Interviewer: The target is a DUF7264 domain-containing protein from Nocardioides: MSCSFSMGIDPEYVDLNLTTGADFTCTGELDQDFPAGSTLSLVFTTESPTSWAATITGPEAVWQVDKAAADTVPDGTGVRLVYVNGSTDQVWAAGKVRRHG

The starting nanobody, numbered sequentially along the chain, is: DVQLVESGGGLVQPGGSLRLSCAYSGSVDAINQIDWYRQAPGKERELVAGITFQHYSPADSTNYADSVKGRFTISRDSAKNTVYLQMNSLKPEDTAVYYCNAIIVGYDPTERYWGQGTQVTVSS

Predicted structure:
Amino acid sequence: MSCSFSMGIDPEYVDLNLTTGADFTCTGELDQDFPAGSTLSLVFTTESPTSWAATITGPEAVWQVDKAAADTVPDGTGVRLVYVNGSTDQVWAAGKVRRHG
Amino acid sequence: DVQLVESGGGLVQPGGSLRLSCAYSGSVDAINQIDWYRQAPGKERELVAGITFQHYSPADSTNYADSVKGRFTISRDSAKNTVYLQMNSLKPEDTAVYYCNAIIVGYDPTERYWGQGTQVTVSS
């Protein structure tokens, strides 16, 4: 599954689609490299997992979450896409988990 | 809460090496990233290197300030709850207090925790 997102101060509402028994994969891309020190995370209302951090390489943010971990997140769980760098803390998107299967 | 303790600083000659340690404890499963920062006298604190914890993949991701690329390596030993900064080819410009910083990205506000720092001095 691929996803796209935009940088900004006006977060979008999005659903995070998870398929039971499948790995979660997602790639986002900026117009330029992420600054050093950047994190981009999918943050849940659950205590376990609390969040999934993307692997950042240049302008790309990639999630590759094994199905065992992905299956632990219930349908309807609140989720936010949160960017952090230094003192910067921004919510780029917010929504809920939609579980298929 | 997360506690951080830096160690490994000291006096070293130009061209030498040091390895800094950042021992982390407390809510360790919640940590998203640990960064090393440094602050030289009269200057602002600056990012040196960061490591993003990958709980679902065999390898963490890392990033570096341009001034240290190729010379410094950040790594983690999750069994020891310790992040390391291997500093090679040290220059007088690397002289600073080095701090580690832990970031927990939560649904309610992001939490940031700092250590007290360790001094690195590079001089002949």

Designer: Every structure and outcome here is a computed prediction, unconfirmed by experiment.

Interviewer: What is the expected effect of S57G, in CDR2?

Designer: It is expected to enhance binding. Ser57 makes no stable contact and glycine only grazes target Gln64, but the binder's neighbouring Tyr56 and Pro58 now reach target Pro49 and Gln64. Glycine's flexibility may let the loop settle, despite some contacts lost elsewhere. This mutant becomes the current lead.

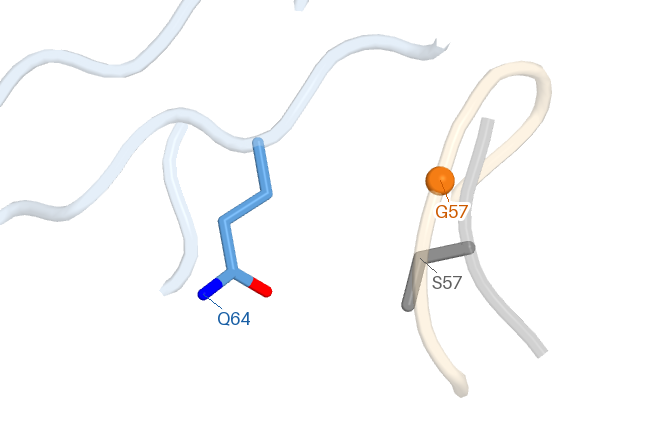
S57G near target Gln64, with the old side chain gray, the new one orange and target residues blue. In every panel, a dashed line is a polar contact in that particular model; some don't hold up in repeat predictions, and the text doesn't count them.

Interviewer: Does G57P strengthen binding?

Designer: No, predicted binding gets weaker. Proline only skims target Gln64 and Asp66, and binder Pro58 loses its hold on Gln64. The rigid ring probably restricts a backbone that needs freedom, so glycine stays.

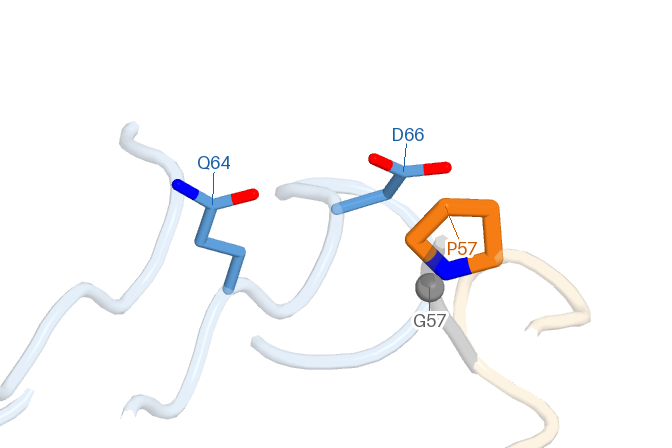
G57P beside target Gln64 and Asp66.

Interviewer: Which way does binding move with G106Y, in CDR3?

Designer: Upward, in the model. Glycine hardly reaches the target, whereas tyrosine lies against its Ser48 and Pro49 and hydrogen-bonds to its Thr46 backbone and Arg80. Filling that space probably helps, and the substitution is kept.

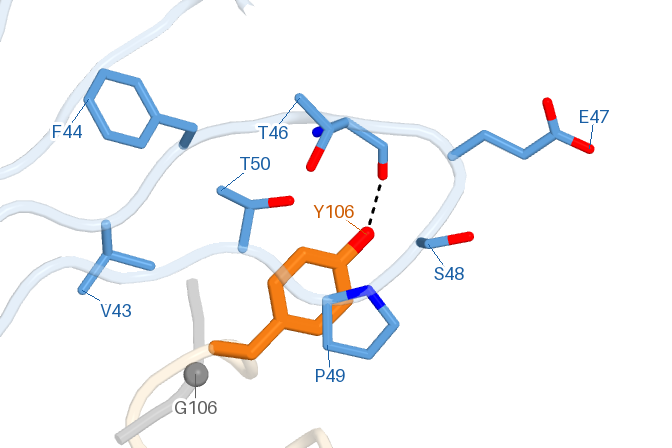
G106Y with target Thr46, Ser48 and Pro49.

Interviewer: What should we expect from R112H, also in CDR3?

Designer: Diminished binding is predicted. Arginine hydrogen-bonds to the backbone of target Gly86 and rests against Ser87. Histidine loses both interactions, probably because it is too short, so arginine remains.

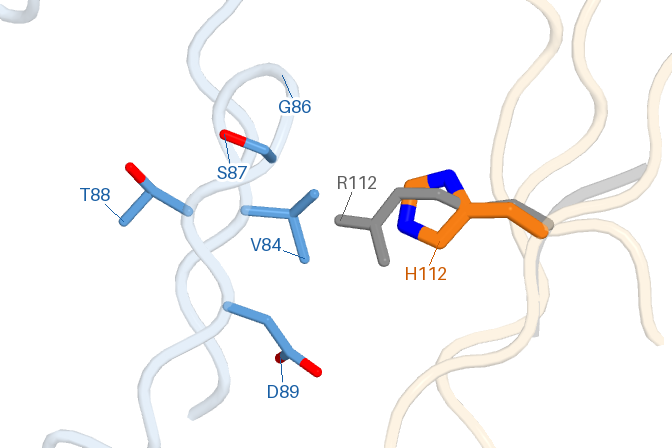
R112H near target Gly86 and Ser87.

Interviewer: Does I103T, in the same loop, improve binding?

Designer: No, predicted binding stays about the same. Isoleucine leans on target Val84, while the smaller threonine just brushes it, suggesting that this contact contributes little. The current lead keeps isoleucine.

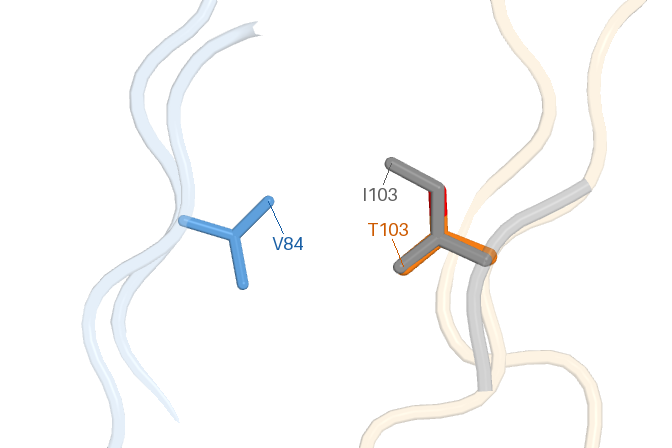
I103T beside target Val84.

Interviewer: In which direction does Q33N/T52V/V105L, spanning all three CDRs, shift binding?

Designer: The prediction shows no real shift. Asn33 still touches target Thr39 but loses glutamine's hydrogen bond, and position 52 remains peripheral. Leu105 retains target Val43 while giving up Val82 and a backbone bond to Arg80. Binder Leu47 and Tyr106 gain contacts, so effects may cancel. This mutant is set aside.

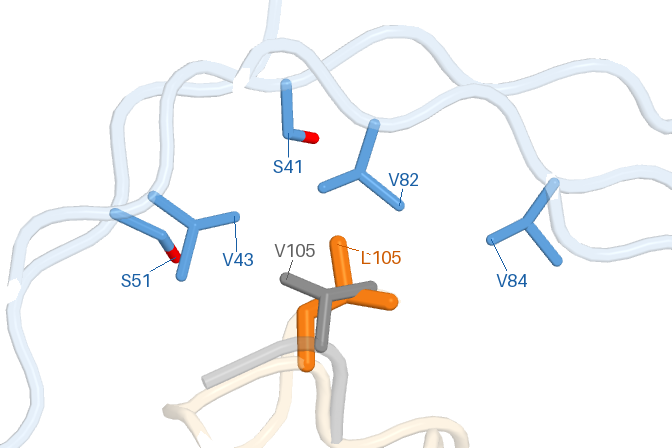
V105L near target Val43, Val82 and Val84.

Interviewer: What is Q33N/Q54T/Y106L expected to do?

Designer: It is expected to enhance binding. Leu106 trades tyrosine's hydrogen bonds for a fit against target Pro49, Thr50 and Ser51. Asn33 and Thr54 lose glutamine's bonds to target Thr39 and Ala53, but binder Asn32 picks up a bond to Thr39, and framework Leu47 meets target Ala36 and Gly37. This mutant alone cannot assign the credit, and all three substitutions enter the current lead.

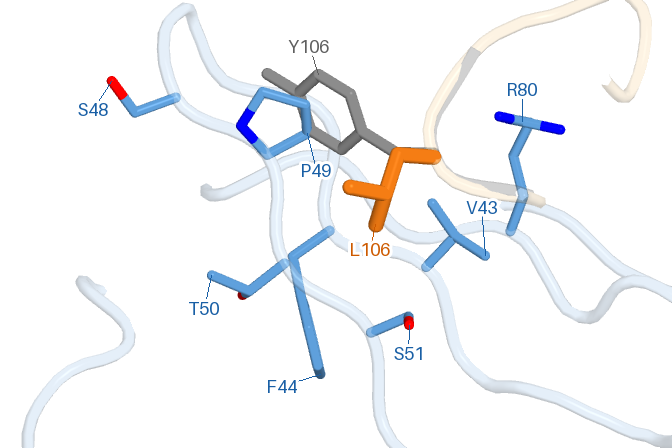
Y106L with target Pro49, Thr50, Ser51 and Arg80.

Interviewer: Does reversing one of them, with L106Y, strengthen binding?

Designer: No, predicted binding gets far weaker. Tyrosine touches target Pro49 but misses Thr50 and Ser51, and its earlier hydrogen bonds do not return. Binder Asn32 and Thr110 also lose bonds to target Thr39 and Asp89. Alongside Asn33 and Thr54, the more compact leucine seems to fit much better, and it stays.

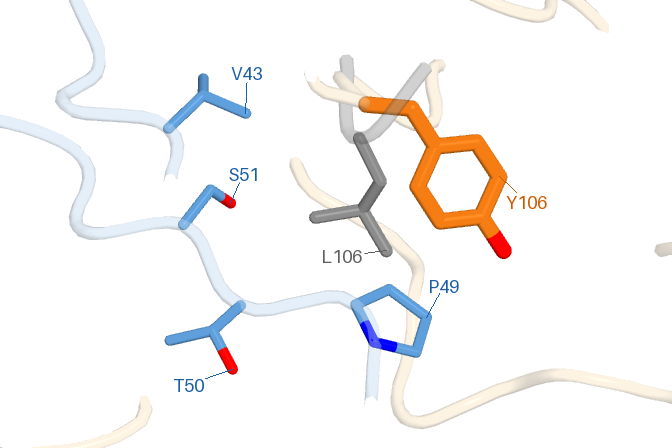
L106Y beside target Pro49, Thr50 and Ser51.

Interviewer: Which way does I103D take binding?

Designer: Sharply downward, by prediction. Isoleucine only grazes target Val84 in the current lead, and with aspartate the model finds no reliable arrangement of the complex, so contacts cannot explain the loss. Since neutral threonine is tolerated, a charge in nonpolar surroundings may be the problem. Isoleucine remains.

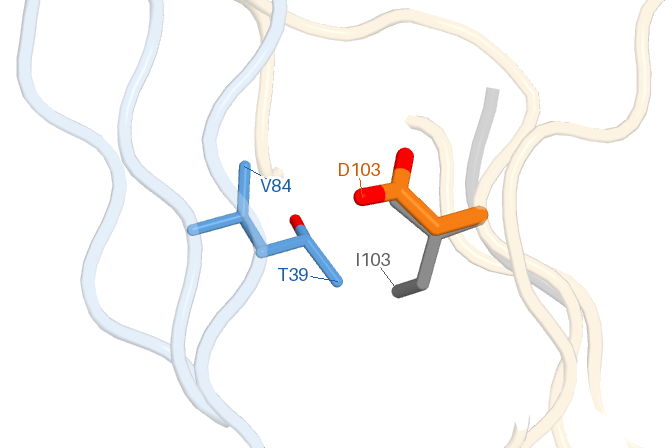
I103D laid onto the earlier design's pose, near target Thr39 and Val84.

Interviewer: What is the expected effect of T54V/A59L/V105R?

Designer: Greatly diminished binding is expected. Val54, like threonine, makes only light contact, and Leu59 adds a backbone bond to target Thr55. Arg105, however, loses valine's contact with target Val43, and binder Leu106 slips off target Pro49 and Thr50. A long, charged side chain at a hydrophobic spot is a plausible cause, though it is not isolated here. None is kept.

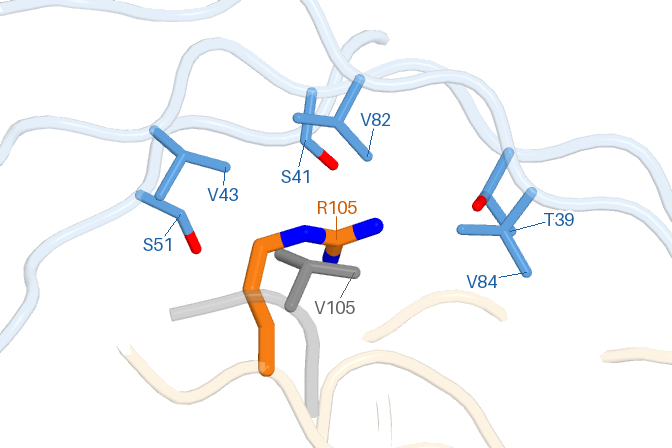
V105R near target Val43, Val82 and Val84.

Interviewer: Does N32S, in CDR1, tighten binding?

Designer: No, modelled binding gets weaker. Asparagine hydrogen-bonds to target Thr39 and Ser41, while serine holds no lasting contact. It is polar but apparently lacks the reach, so asparagine stays.

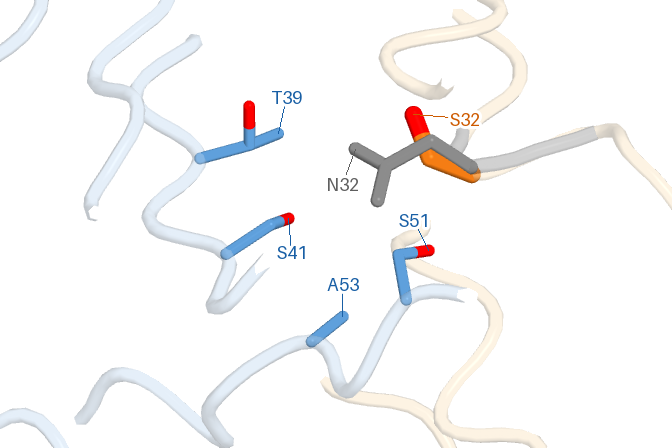
N32S beside target Thr39 and Ser41.

Interviewer: What direction does binding take with T52V/T54Q?

Designer: Upward, according to the prediction. Restoring Gln54 recovers a hydrogen bond to the backbone of target Ala53, which threonine only skims. Val52 keeps threonine's light contacts, and binder Asn32 loses its bond to target Thr39. Glutamine's reach may explain the gain, but the two substitutions are not separated. Both join the current lead.

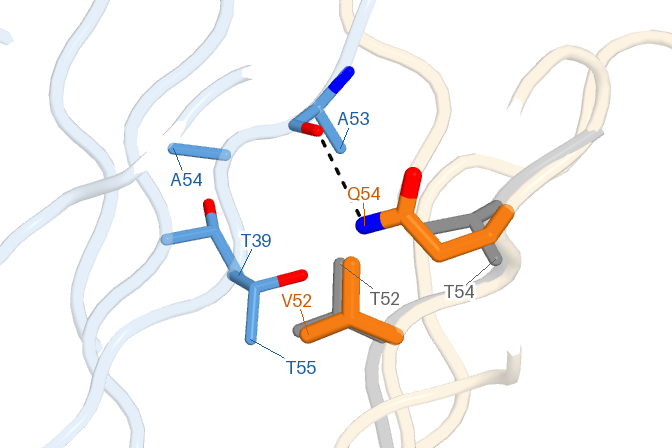
T52V/T54Q with target Thr39, Ala53, Ala54 and Thr55.

Interviewer: What effect is expected from R112K?

Designer: Essentially none is expected. Lysine loses the contact with target Ser87 but keeps the bond to the Gly86 backbone. Taken with histidine, this suggests that a long hydrogen-bond donor is what counts. Arginine is retained.

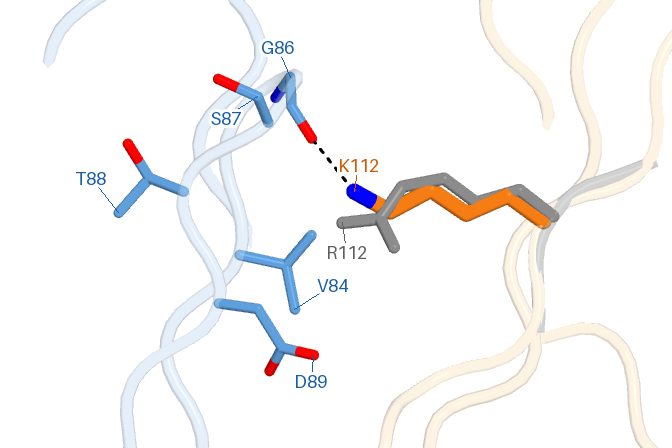
R112K near target Gly86 and Ser87.

Interviewer: Does P58Q, in CDR2, strengthen binding?

Designer: No, computed binding stays about the same. Glutamine preserves proline's contact with target Gln64 and adds hydrogen bonds to that residue's backbone and to Thr55. Binder Tyr56 loses its bond to target Thr50, however, which may offset them. Proline stays.

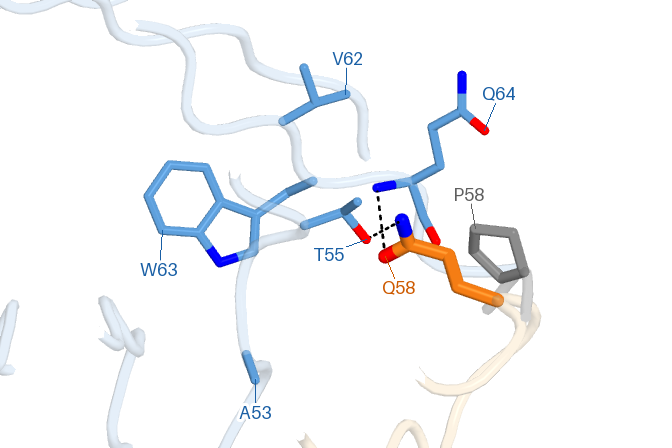
P58Q beside target Thr55 and Gln64.

Interviewer: Which way does binding go with L106G?

Designer: Downward, in the model. Without a side chain, position 106 no longer covers target Pro49, Thr50 and Ser51. Neighbouring binder residues find other contacts, but these apparently fail to compensate. The current lead keeps leucine.

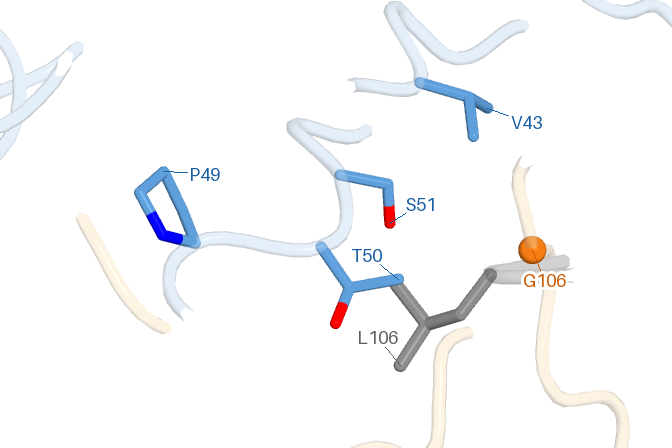
L106G with target Pro49, Thr50 and Ser51.

Interviewer: What should N32L do?

Designer: It is expected to diminish binding greatly. Leucine is close to asparagine in size but cannot make its hydrogen bond to target Ser41. The binder shifts, and its Leu47 leaves target Ala36 and Gly37. Together with serine, this suggests that the position needs both polarity and reach. Asparagine remains.

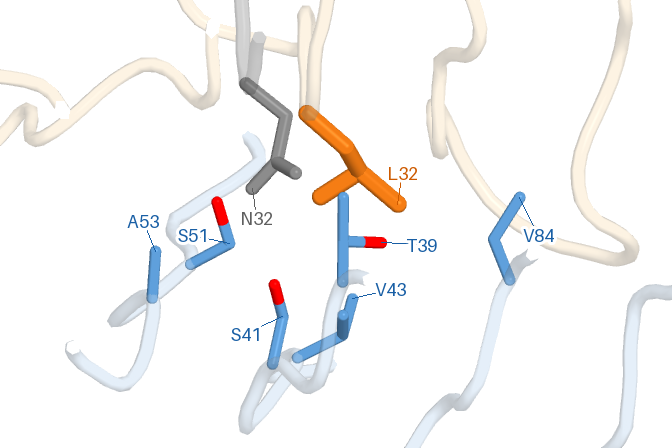
N32L near target Ser41, Val43, Ser51 and Val84.

Interviewer: Which design is best overall?

Designer: The current lead, which differs from the start by Q33N/T52V/S57G/G106L. It has a confidently modelled interface and far better predicted binding. Its sequence is: DVQLVESGGGLVQPGGSLRLSCAYSGSVDAINNIDWYRQAPGKERELVAGIVFQHYGPADSTNYADSVKGRFTISRDSAKNTVYLQMNSLKPEDTAVYYCNAIIVLYDPTERYWGQGTQVTVSS

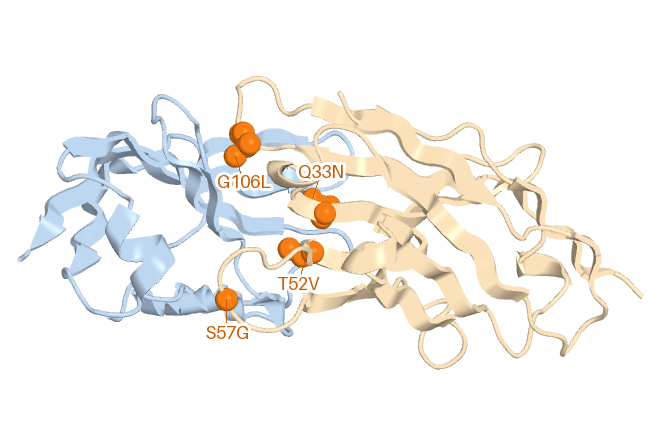
The final complex, with the target pale blue, the binder pale orange and side chains that differ from the start as orange spheres.

Interviewer: What does this target want from a binder?

Designer: The predictions favor leucine at binder position 106, against target Pro49, Thr50 and Ser51, and asparagine at 32, bonded to target Ser41. They also favor flexible glycine at 57 and a long donor, arginine or lysine, at 112 for the backbone of target Gly86. Gln54 bonding to target Ala53 and a hydrophobic residue at 105 against target Val43 look useful, though neither is tested alone.

Binder Tyr56 against target Trp52 and Ala69, Tyr107 against Pro49, Thr110 bonded to Asp89 and Leu47 against Ala36 and Gly37 also carry the modelled interface, but are never varied.

The predictions disfavor serine or leucine at binder position 32, proline at 57, aspartate at 103, histidine at 112 and possibly arginine at 105. At 106, glycine appears too small, and tyrosine, though better than glycine early on, fares far worse than leucine alongside Asn33 and Thr54.